# Side-chain swaps in a minibinder against an NLA-like ubiquitin ligase

The target is an NLA-like E3 ubiquitin-protein ligase from malvid plants, and the sequence used may represent just one domain. Its binding site is largely helical, running from an arginine-rich region to a patch of aromatic and other hydrophobic side chains.

Target sequence: MAKKKQDTVFDPISLTCGHIYCYMCACSAASVNVVDGLKTADPSEKCPLCREVCVYKGSVHLDELSILLKRSCREYWEERRKTDRAGRLQQAKEYWDHRCRSFTGI

Starting binder, 76 residues: MSLKELWDSRVESLLKAVKKKSPELYEIVISPEMQELMELIRKNADKLSKEQIDKAFEFFVGYTKEVKKIIELDNN

Backbone model:
Amino acid sequence: MAKKKQDTVFDPISLTCGHIYCYMCACSAASVNVVDGLKTADPSEKCPLCREVCVYKGSVHLDELSILLKRSCREYWEERRKTDRAGRLQQAKEYWDHRCRSFTGI
Amino acid sequence: MSLKELWDSRVESLLKAVKKKSPELYEIVISPEMQELMELIRKNADKLSKEQIDKAFEFFVGYTKEVKKIIELDNN
Repeated sequence: MAKKKQDTVFDPISLTCGHIYCYMCACSAASVNVVDGLKTADPSEKCPLCREVCVYKGSVHLDELSILLKRSCREYWEERRKTDRAGRLQQAKEYWDHRCRSFTGI
Repeated sequence: MSLKELWDSRVESLLKAVKKKSPELYEIVISPEMQELMELIRKNADKLSKEQIDKAFEFFVGYTKEVKKIIELDNN
């Protein structure tokens, strides 16, 4: 069985339980659009690994790990950067499109 | 000025400023999906209130600011 690498290395964030995810993966797990930000997650949302609640609001970006990844794994970093940027842009489009249509009824 | 003209004027002004400031931001903001929404609002402007037009424009400005933030994050 092939070992899967976690996507948590790119733009890493540590939940309060200590588990590390990529920011976009954490948003997905917490059912949060990137525009609202991870810290707006409902307190009942759980860490995917340990199932602890109330782990998102106190989360912290691991900026030094992010810098290390960029320097040591440039090719991987560039590929993930493009994928991450595309995902954020898509979420932004969906977020504002929804708000506009809801308010105008179009 | 009609609401269609108001919408067109605001969108043109914003996009002109965006294009001057950052061609990259401009290209992303005018994505096909956002162009479709802008045209839909324009086509339905006579069915909307001024408040709805103002709010729709506010949401579009918000989208532009979010895209700018994403691009700036990417450039750090």

All structures and binding effects described here are computed, and none has been measured.

The binder's helix 4 follows the site from the target's F103 and W96, past L89, to R88, R85 and R81. Helix 3 lies alongside, covering the target from K93 to I106, while helix 2 reaches R85 and L89. Each variant makes one swap in the running best, initially the starting binder, and is compared with it.

## N44→F

The binder's N44, in helix 3, rests against the target's I106. With phenylalanine here, predicted affinity is about the same. The ring keeps that contact but finds no other partner, so its extra hydrophobic surface probably goes unused.

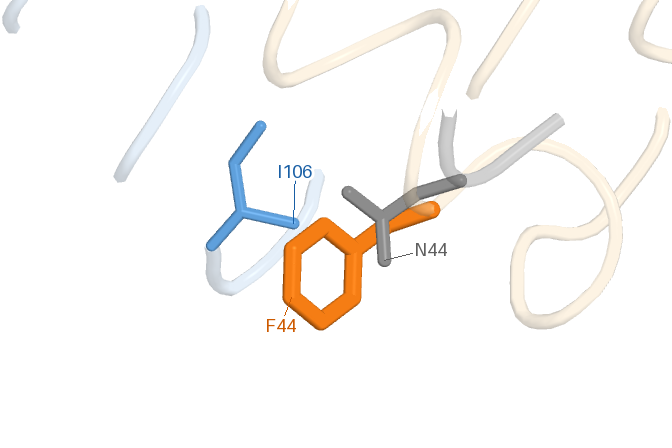
N44→F beside the target's I106, with the old side chain gray, the new one orange and target residues blue. Dashes in these pictures mark polar contacts in a single prediction; the text goes by what most predictions agree on, which may be fewer bonds.

## L73→D

Near the end of helix 4, the binder's L73 lies against the target's R88. Aspartate leaves predicted affinity essentially unchanged. Although its charge complements arginine, it forms no lasting target contact, suggesting that the leucine contributes little in this design.

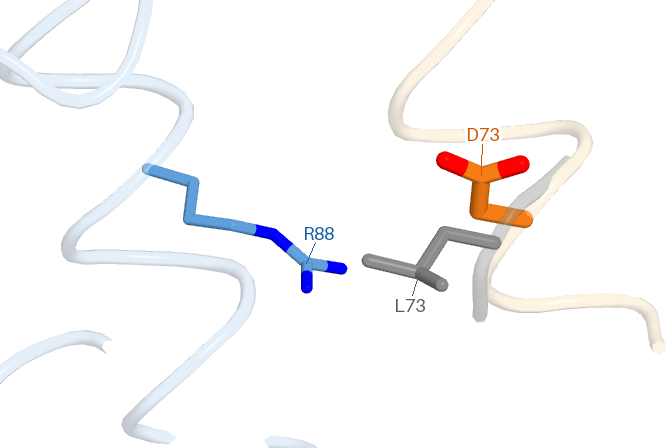
L73→D, shown with the target's R88.

## L40→I

The binder's L40, in helix 3, touches the target's I106. Swapping it for isoleucine makes little difference to predicted affinity. The contact survives, as is reasonable for a side chain of equal size and similar hydrophobicity.

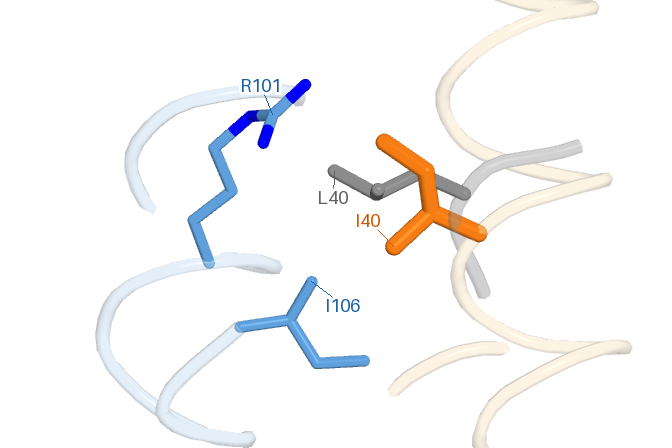
L40→I near the target's R101 and I106.

## E51→W

In helix 4, the binder's E51 meets the target's F103. Predicted affinity holds level with tryptophan. The indole also touches F103, while the binder's distant D74 loses its packing against the target's R85. An aromatic pairing seems to offer no net advantage here.

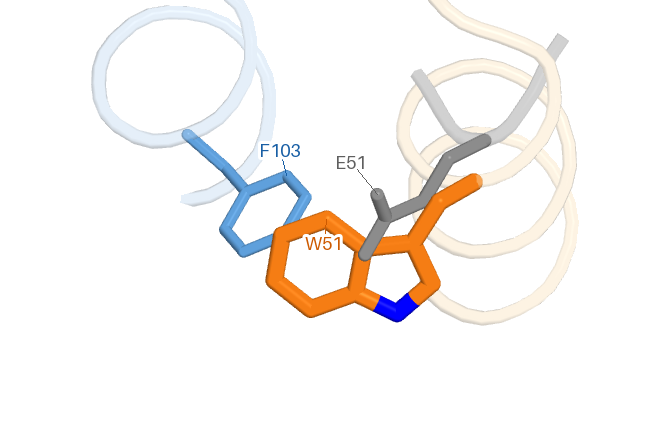
E51→W next to the target's F103.

## L40→W

This variant replaces the binder's L40, neighbor of the target's I106, with tryptophan. Predicted affinity is lower. The larger side chain reaches the target's R101 as well as I106, but the binder's Q52 loses its hydrogen bond to the F103 backbone. The added bulk may displace this end of the interface.

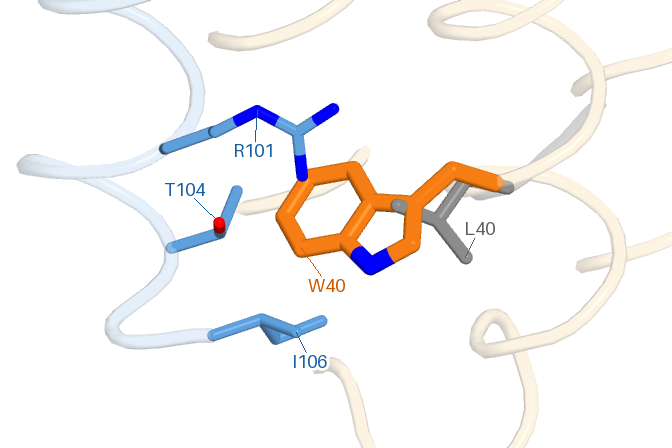
L40→W among the target's R101, T104 and I106.

## M34→L

The binder's M34, in helix 3, leans on the target's K93. Leucine gives comparable predicted affinity. It has no stable target contact, and packing also lapses between the binder's N44 and D74 and the target's I106 and R85, respectively. These contacts appear dispensable.

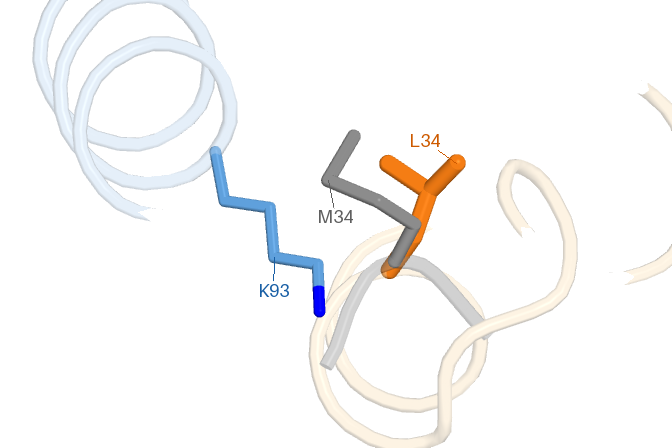
M34→L, with the target's K93.

## L37→V

From helix 3, the binder's L37 spans the target's D97, C100 and R101. Shortening it to valine lowers predicted affinity. Only the D97 contact remains, so valine probably gives up the leucine's reach without supplying any polar interaction in return.

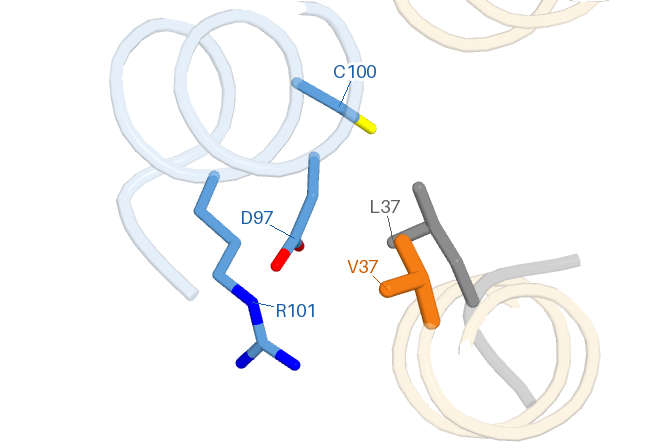
L37→V facing the target's D97, C100 and R101.

## E51→Y

Tyrosine now replaces the binder's E51 against the target's F103. There is no appreciable change in predicted affinity. Like tryptophan, it preserves the contact without adding partners, which suggests a tolerant position at the rim.

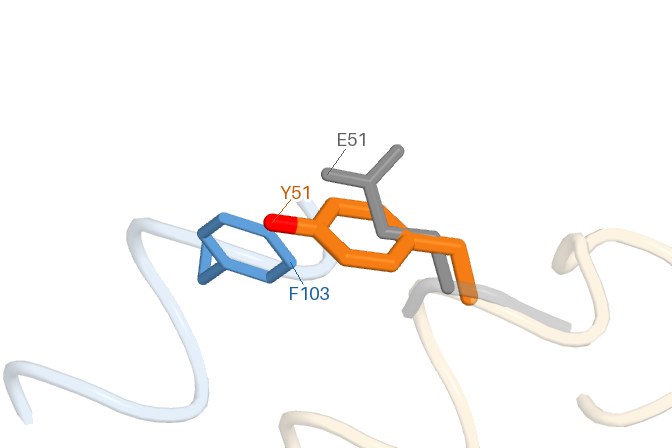
E51→Y alongside the target's F103.

## K55→D

The binder's K55, a turn further along helix 4, also lies against the target's F103. With aspartate, predicted affinity is far lower. The new residue only grazes the target's W96. The binder's Q52 loses both its packing and its hydrogen bond with F103, and D74 loses its packing against the target's R81. Lysine's long hydrocarbon stem plausibly supports the F103 ring in a way that a short, charged aspartate cannot.

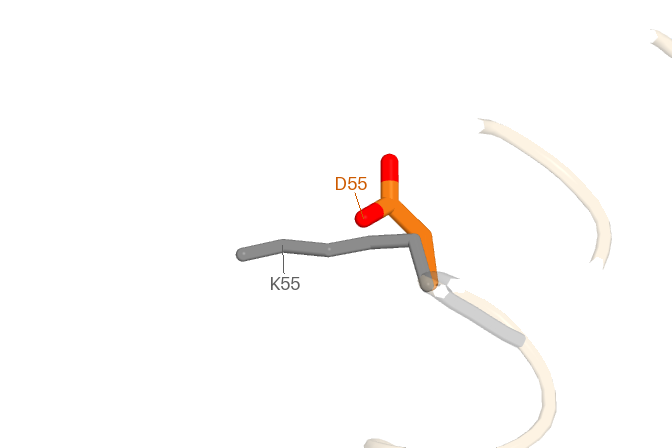
K55→D, with the old binder laid onto the new pose and no target residue near enough to draw.

## D74→E

At the end of helix 4, the binder's D74 forms salt bridges with the target's R81 and R85. Lengthening it to glutamate gives higher predicted affinity, and this variant becomes the running best. Yet E74 makes no persistent target contact. The contacts do not explain the gain, though they suggest that the aspartate's salt bridges were worth little.

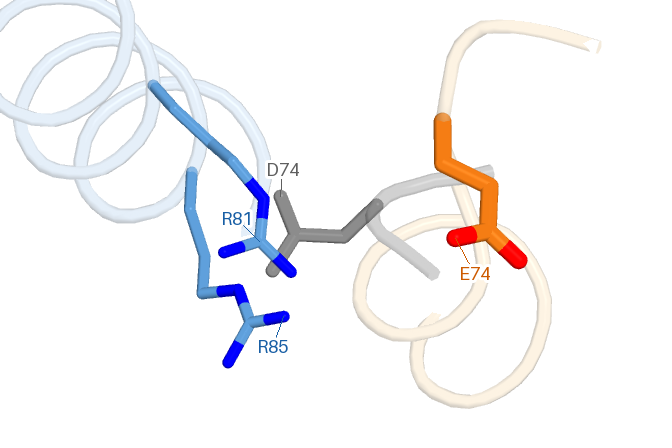
D74→E near the target's R81 and R85.

## E74→S

The binder's new E74, which has no steady partner, is swapped for serine. Predicted affinity is higher again, and S74 is carried forward. It hydrogen-bonds to the target's R81, through the backbone as well, and rests against R85, while the binder's I41 loses touch with the target's I106. A small neutral residue may fit near these arginines without the cost of stripping water from a carboxylate.

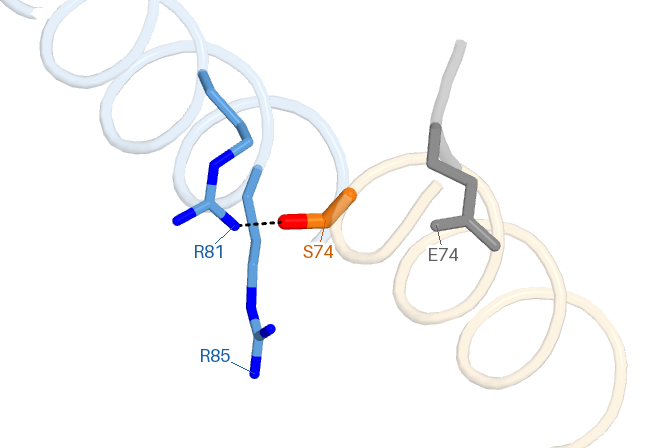
E74→S with the target's R81 and R85, the old binder laid onto the new pose.

## E51→Q

Glutamine removes the charge from the binder's E51, still beside the target's F103. Predicted affinity stays about where it was. Q51 only brushes the ring, and the binder's I41 regains the target's I106. Neither charge nor close packing seems necessary at position 51.

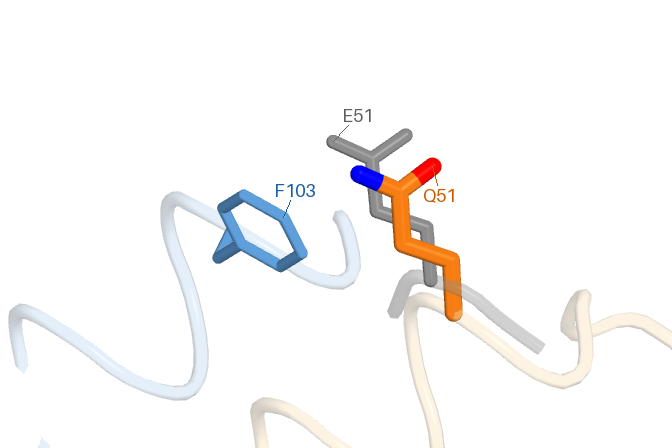
E51→Q beside the target's F103.

## L73→M

In the running best, the binder's L73 touches the target's F10 as well as R88. Methionine brings lower predicted affinity. It loses F10 and scarcely reaches R88, and the binder's I70 parts from the target's R85, although I41 regains I106. Aspartate was tolerated before the F10 contact existed, so leucine's shape may matter more with S74 present.

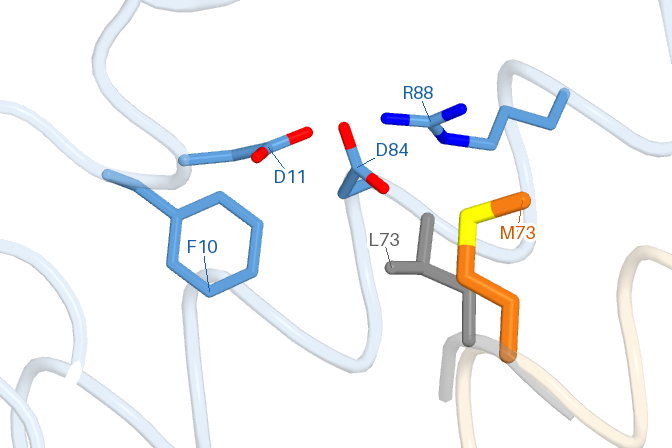
L73→M among the target's F10, D11, D84 and R88.

## E66→R

The binder's E66, in helix 4, sits against the target's V35. Reversing its charge with arginine makes predicted affinity far lower. The V35 contact persists, and the binder's M34, L37 and F59 gain interactions with the target's W96, but L73 loses both F10 and R88. A long, positive side chain may shift the helix on this already basic surface.

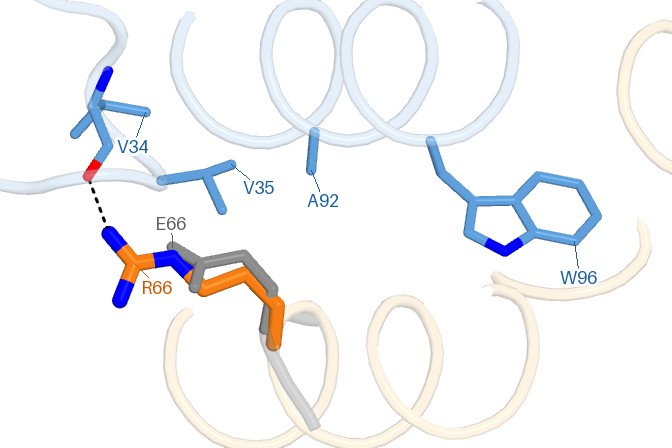
E66→R with the target's V34, V35, A92 and W96.

## L37→S

Serine replaces the binder's L37, which covers the target's D97, C100 and R101. Predicted affinity is little changed. S37 hydrogen-bonds to the target's K93 and D97 and touches W96. The binder's M34, F59 and F60 also gain interactions with W96, while E33 loses its salt bridge to K93. The new interactions plausibly offset the lost packing, a compensation absent from the earlier valine variant.

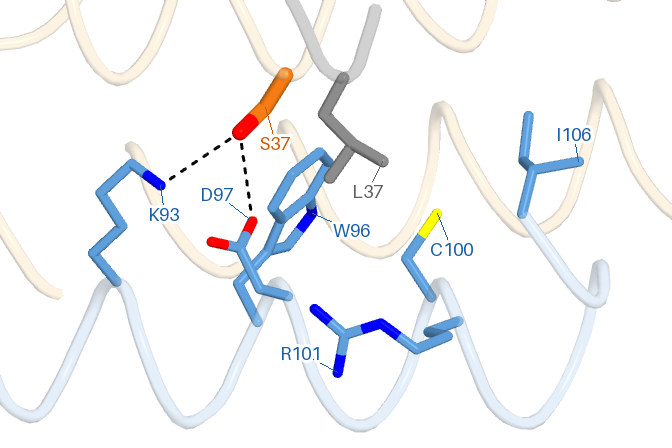
L37→S amid the target's K93, W96, D97, C100, R101 and I106.

## I70→L

In helix 4, the binder's I70 nestles against the target's R85, R88 and L89. Predicted affinity is far lower with its isomer, leucine. L70 keeps R88 and L89 but loses R85, and the binder's L73 separates from the target's F10 and R88. Since size and hydrophobicity are conserved, the branching of the side chain is the likely cause.

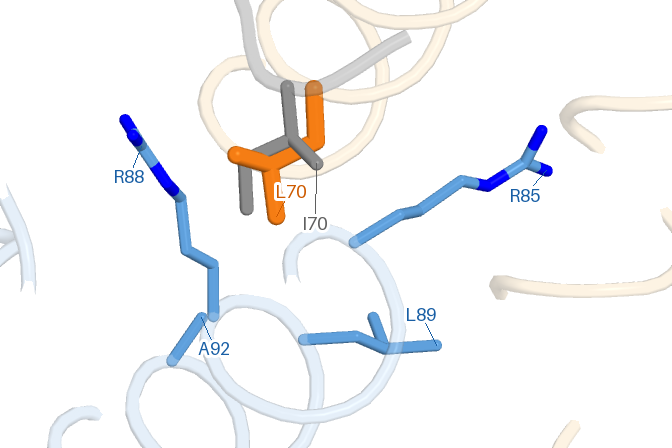
L70 and the isoleucine it replaces, with the target's R85, R88, L89 and A92.

## F59→Q

The binder's F59, midway along helix 4, contacts the target's W96, R99, C100 and F103. Glutamine yields similar predicted affinity. It keeps these neighbors and adds a hydrogen bond to R99, perhaps balancing the packing that the binder's E51 loses with F103, and Q52 with F103 and T104.

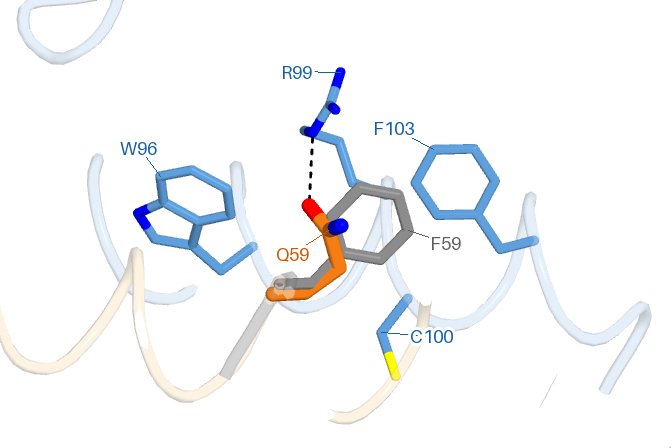
F59→Q surrounded by the target's W96, R99, C100 and F103.

## The resulting design

The overall best differs from the start only by D74→S, reached by way of glutamate. Its predicted affinity is higher than the starting binder's, and its interface is modelled with confidence.

Final sequence: MSLKELWDSRVESLLKAVKKKSPELYEIVISPEMQELMELIRKNADKLSKEQIDKAFEFFVGYTKEVKKIIELSNN

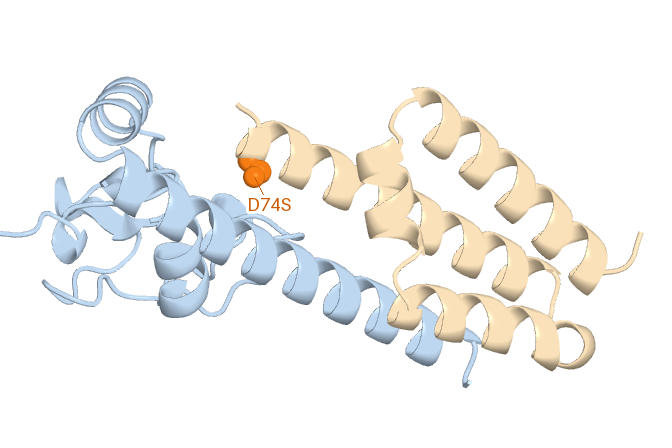
The final complex, with the target pale blue, the binder pale orange and the changed side chain as orange spheres.

## What the target wants from a binder

The predictions favor a closely fitted helix 4. Near the target's arginines, they prefer isoleucine at binder position 70, leucine at 73 and a small, neutral hydrogen-bonding residue at 74. They also favor keeping E66 beside the target's V35, and the long K55 against F103, where the binder's Q52 bonds to the backbone.

Other binder positions allow alternatives. Position 59 accepts phenylalanine or glutamine, and 37 accepts leucine's reach or serine's hydrogen bonds. Position 40 suits a medium-sized aliphatic residue, while 34, 44 and 51 tolerate the swaps tried without predicted gain.

The swaps to avoid are K55→D, E66→R and I70→L above all, followed by L37→V, L40→W and, with S74 present, L73→M. On this surface, the predictions reward side-chain fit more reliably than added bulk or apparent charge pairing.